A nanobody against a DUF1659 domain-containing protein

Our starting design is a nanobody that sits against a helical stretch, and the neighbouring loop and strands, of a DUF1659 domain-containing protein from Heliobacteriaceae.

Here is the target: MAVSKSPISASLRLIAQTGTNAKGEPLFQNRDFKGLKPSATDDNVYAAAEALSGLMSIPVSRIARVDTNQLIEA

And here is the starting binder: QLQLVETGGGLVKPGGSLRLSCVVSGFTYDNYADAWVRQAPGKELEWVSSIFPNVGLTYYEDSVKGRFTISTDNAKNTLYLQMSSLKPEDTAVYYCARLRDDPTSREDESAHWGQGTQVTVSS

Predicted structure:
Amino acid sequence: MAVSKSPISASLRLIAQTGTNAKGEPLFQNRDFKGLKPSATDDNVYAAAEALSGLMSIPVSRIARVDTNQLIEA
Amino acid sequence: QLQLVETGGGLVKPGGSLRLSCVVSGFTYDNYADAWVRQAPGKELEWVSSIFPNVGLTYYEDSVKGRFTISTDNAKNTLYLQMSSLKPEDTAVYYCARLRDDPTSREDESAHWGQGTQVTVSS
Repeated sequence: MAVSKSPISASLRLIAQTGTNAKGEPLFQNRDFKGLKPSATDDNVYAAAEALSGLMSIPVSRIARVDTNQLIEA
Repeated sequence: QLQLVETGGGLVKPGGSLRLSCVVSGFTYDNYADAWVRQAPGKELEWVSSIFPNVGLTYYEDSVKGRFTISTDNAKNTLYLQMSSLKPEDTAVYYCARLRDDPTSREDESAHWGQGTQVTVSS
């Protein structure tokens, strides 16, 4: 019995430091871009994230992709 | 050489609509991003919208969300910006740009820009 996953949706997540709190700890904000093609390669997604970050002057700390999948039983 | 030419600007009353076109000719990359950037009188350049066809993403500046739509027509090598519910603060020169969105691209490679088209929103 095999279980596989089937793509539902994907998003690009840019994680940016927006400041520090009163204790000096970093504050982060996610900037999500919906509608990412689930089939997009990680290399291409990373390149798009770098381009978007540079054009928007966002001080990105981490680049992530968020994939949502349905699990199905074959 | 890659060339971008904007058209469709003009004078329109508040609440009106315009569709800007950007015809791309010459050599193009398989992996690119397109954008609309504007500059109002006395202001710095403002990033309006972008599209990343190879990954399926679009981006809009908060001030134009719900009013502007970026799209492409690959058969005509044309980038569009559909603008509706126009406001006087949308008055600017609008530029289209194409960025090389290639993992092998160097960071210092510049975008290719059009000459700009004037949009004036005034009663």

Numbering runs sequentially along each chain, with no antibody scheme. All structures and binding effects here are computed, and would need experiments to confirm them.

CDR2 makes most of the contacts. Its F52, L57 and Y59 cover a hydrophobic target surface that includes F33, L36 and L52, while its P53 and V55 use their backbones to hydrogen-bond with target K37. Framework W47 rests against target L55, and D101 in CDR3 hydrogen-bonds to the backbone of target A48.

1. We begin with D101L, which outperforms the start by a wide margin in silico and becomes the running best. The hydrogen bond gives way to light contact with target A47, A48 and A51, and binder D62 gains a salt bridge to target R31. This alanine-rich helix face probably suits leucine better than a charged group that must shed water.

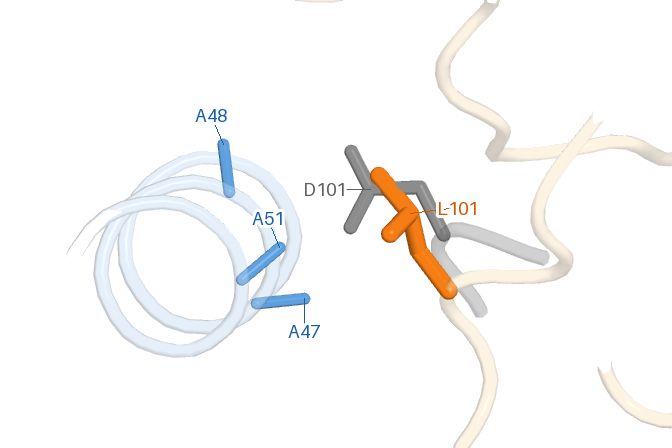
D101L beside target A47, A48 and A51, with the old side chain gray, the new one orange and target residues blue. Throughout, dashed lines are the polar contacts of just the one model drawn; some don't hold up in repeat predictions, and the text doesn't count them.

2. The next candidate pairs Y59W with L101F, and the calculation disfavors it. Binder position 59 keeps target L52 but trades F33 and L55 for M56. The new phenylalanine leans on target A47, and binder N31 loses its hydrogen bond to target N44. Either larger side chain might be disturbing the fit.

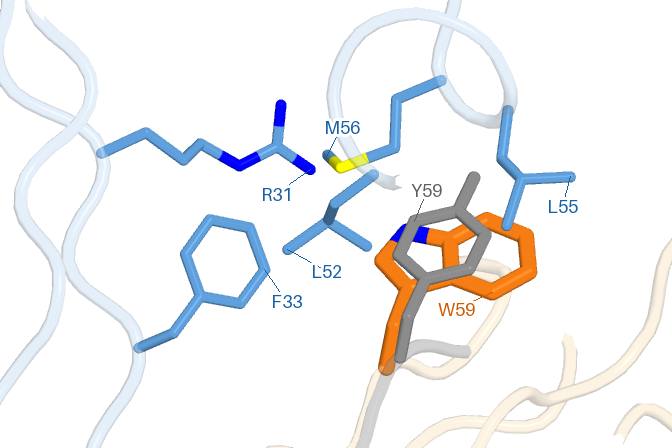
Y59W with target R31, F33, L52, L55 and M56.

3. G56Q with Y59F is predicted to be harmful. Glutamine makes fuller contact with target K37, but binder P53 loses its backbone hydrogen bond to that residue. Position 59, without its hydroxyl, also lets go of target L55. Either loss could matter.

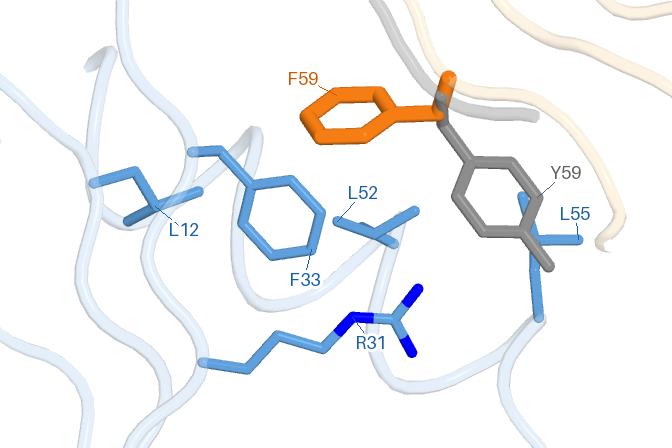
Y59F with target L12, R31, F33, L52 and L55.

4. V55I, on its own, underperforms the running best in silico. Isoleucine retains valine's contacts and also reaches target A48. Despite some gains elsewhere, binder F52 and Y59 lose target A51 and L55 respectively, which suggests that one extra carbon shifts how CDR2 sits.

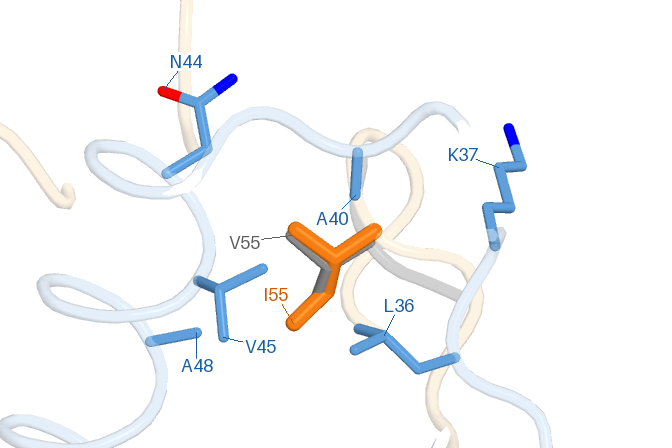
V55I among target L36, K37, A40, N44, V45 and A48.

5. Now take L57E, which the calculation strongly disfavors. Leucine nestles against target L12, F33 and L36, whereas the glutamate variant cannot be placed reliably on the target. The likely reason is the cost of burying a charge among hydrophobic side chains.

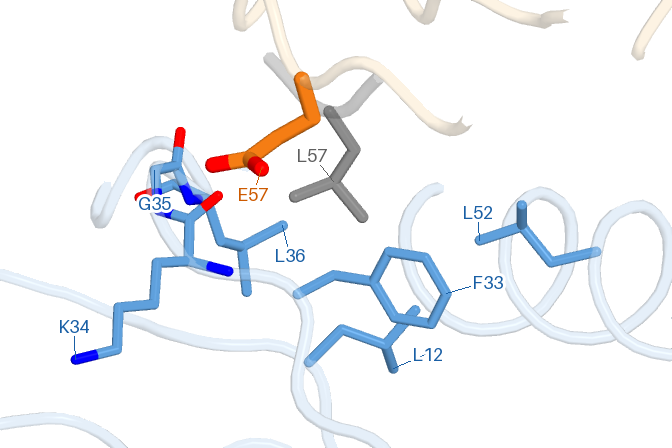
L57E laid onto the earlier design's pose, near target L12, F33 and L36.

6. Together, P103I and E107P are predicted to be helpful, and both join the running best. Position 103 has no stable contact before or after, and the new proline only grazes target A51. The contacts explain little here, though moving a proline may reshape CDR3.

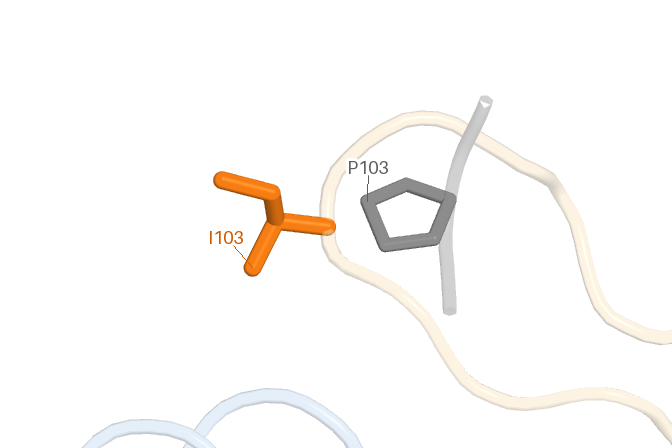
P103I, with no target residue close enough to be drawn.

7. The candidate carrying G56S and L57D underperforms badly in silico. Glycine lay lightly against target G35 and K37, with leucine on the hydrophobic patch, and now no dependable binding arrangement emerges. The resemblance to L57E points to the acidic side chain, although serine may contribute.

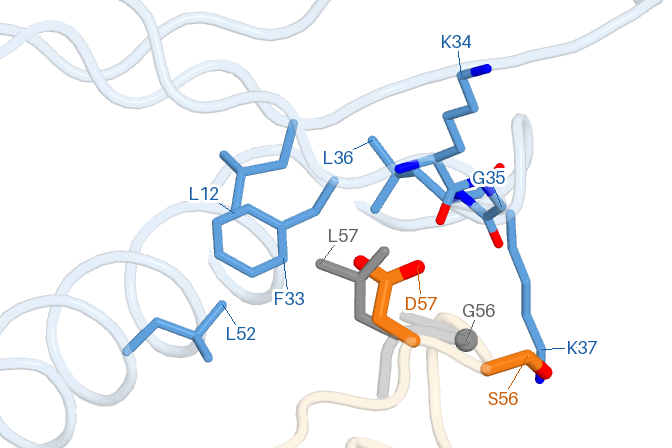
L57D and G56S laid onto the earlier design's pose, near target L12, F33, G35, L36 and K37.

8. With N54S and S105A, the prediction is essentially unchanged, and neither is kept. Serine skims target K37, A40 and N44 as asparagine did, and position 105 makes no lasting contact either way. Binder K65 moves away from the like charge of target R31, with no evident net benefit.

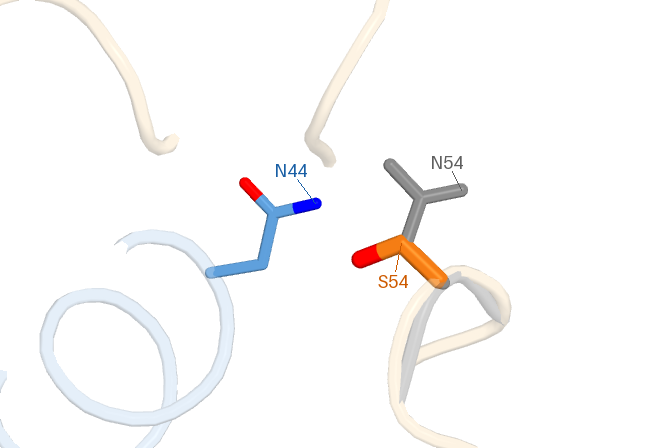
N54S beside target N44.

9. D102V with T104G is favored by the calculation, and both mutations are carried forward. Valine keeps a light touch on target A47 and adds E50. Threonine had no stable contact, but glycine's backbone hydrogen-bonds to target E50. Binder L101 and I103 settle against target A48 and D43 respectively, although binder F52 loses target A51. Glycine's flexibility may let the loop lie closer, but the two mutations are not tested apart.

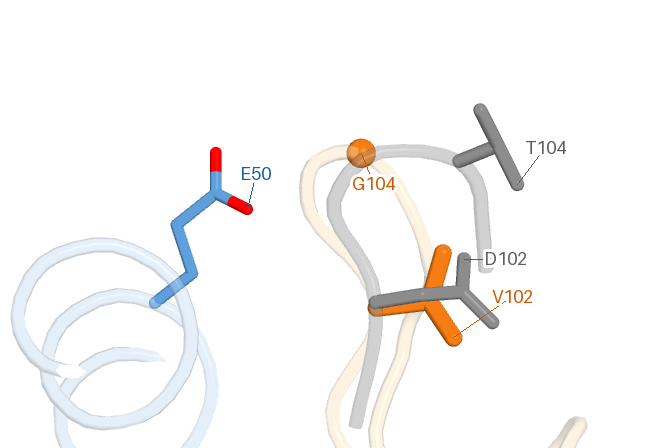
D102V and T104G with target E50.

10. Next come N31P and L101K, predicted to be very harmful. Proline removes the hydrogen bond and packing between CDR1 and target N44. Lysine meets target A47 in place of A48, and binder I103 loses target D43, Y46 and A47. Both the missing bond and a charge on the alanine-rich face are plausible causes.

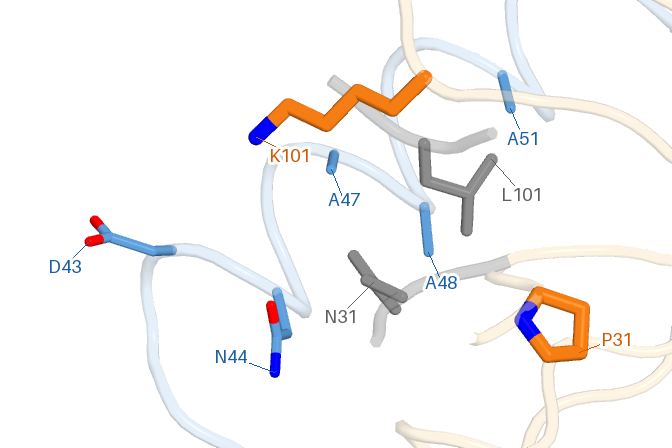
L101K and N31P with target D43, N44, A47, A48 and A51.

11. L101Y plus V102N falls far below the running best in silico. Tyrosine spreads from target A48 onto A47 and A51, asparagine keeps valine's faint contacts, and binder N31 loses its packing against target N44. Touching more of the helix is evidently not enough, and the ring may be too bulky here.

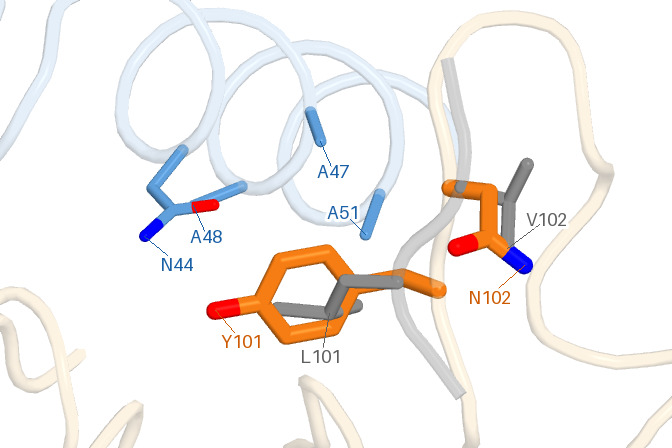
L101Y and V102N with target N44, A47, A48 and A51.

12. F52V combined with P107A is disfavored by the calculation. Valine holds target A48 but cannot reach L52 as the ring did, while alanine preserves proline's contact with target A51. Lost hydrophobic contact is one reasonable explanation, and a looser CDR3 is another.

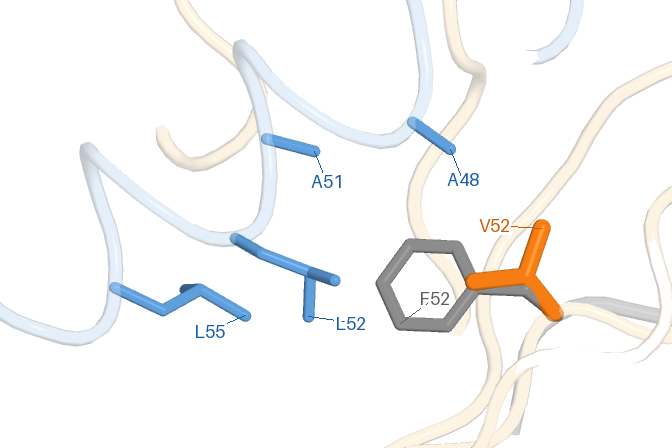
F52V with target A48, A51, L52 and L55.

13. V102T and S110Q are predicted to be harmless, and the running best stands. Threonine, similar in shape to valine, brushes the same target residues, A47 and E50. Neither side chain at position 110 engages the target consistently.

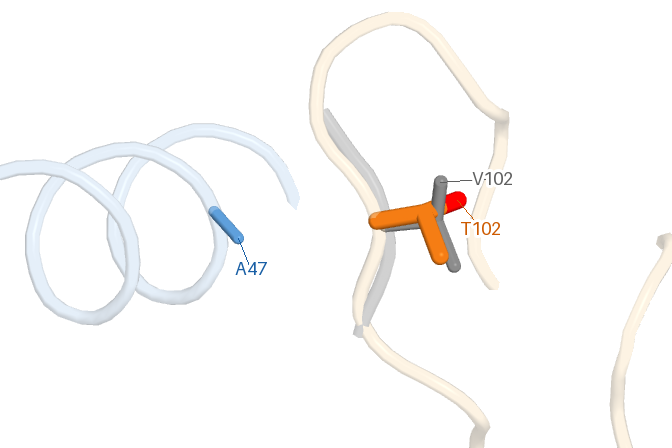
V102T beside target A47.

14. The candidate with L99I and P107F comes out level in silico and is not adopted. Position 99 gives up a slight contact with target L55, while phenylalanine keeps target A51 and adds L55. Binder F52 and Y59 also regain contacts, so the contacts alone do not explain the tie.

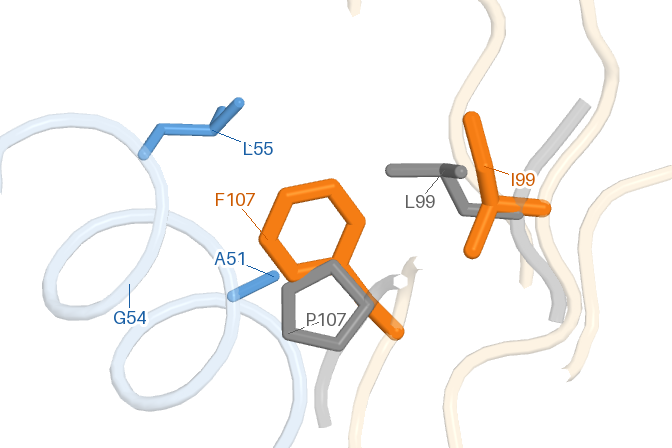
P107F and L99I with target A51, G54 and L55.

15. P53E alongside Y59F underperforms in silico. The backbone hydrogen bond to target K37 survives, and phenylalanine adds target F33 to L52 and M56, but binder L57 loses its hold on F33. Both candidates containing Y59F fare worse, hinting that the hydroxyl matters, though losing proline's rigidity could also be responsible here.

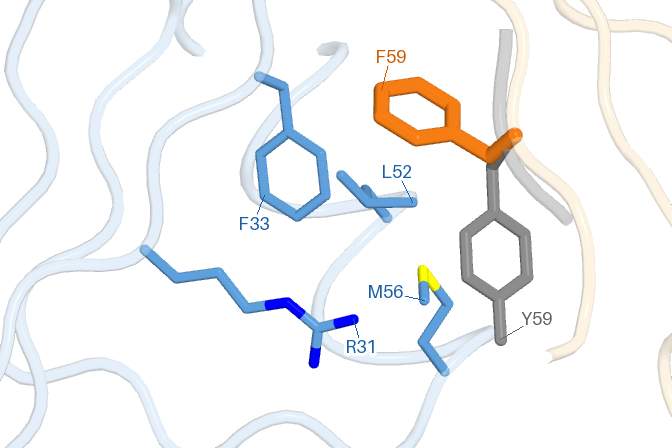
Y59F with target R31, F33, L52 and M56.

16. V102T, this time with S105A, makes no appreciable difference to the calculation, and neither is retained. Position 102 still grazes target A47 and E50, and position 105 still grazes E50. These peripheral sites seem tolerant of small changes in polarity.

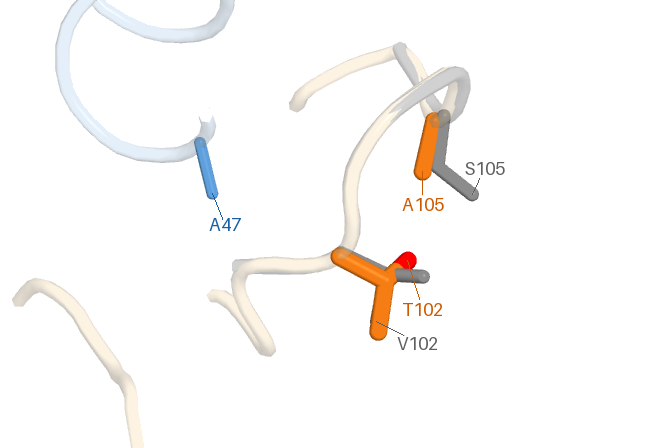
V102T and S105A near target A47.

The best design overall is therefore candidate 9, carrying D101L, D102V, P103I, T104G and E107P. It far outperforms the start in silico, and its interface is predicted with moderate confidence.

Here is its sequence: QLQLVETGGGLVKPGGSLRLSCVVSGFTYDNYADAWVRQAPGKELEWVSSIFPNVGLTYYEDSVKGRFTISTDNAKNTLYLQMSSLKPEDTAVYYCARLRLVIGSRPDESAHWGQGTQVTVSS

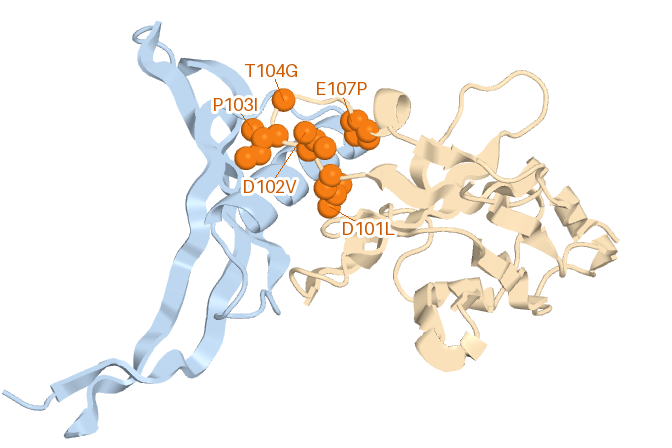
The whole final complex, with the target pale blue, the binder pale orange and side chains that differ from the start as orange spheres.

So what does this target want? In CDR2, the predictions favor hydrophobic side chains of particular sizes: leucine at 57 against target L12, F33 and L36, and valine over isoleucine at 55. They also favor keeping binder F52 and Y59, though that evidence comes from paired mutations. Around this core, the backbones of binder P53 and V55 hold target K37, binder N31 hydrogen-bonds to target N44, and framework W47 covers target L55.

In CDR3, they favor a largely nonpolar stretch along the target helix. Leucine at 101 has the clearest support, while isoleucine at 103 with proline at 107, and valine at 102 with glycine at 104, help as pairs. Above all, the predictions argue against an acidic residue at binder position 57 or a charge at 101. They also discourage extra bulk at 55 and, less certainly, aromatic rings at 101, tryptophan at 59 and proline at 31.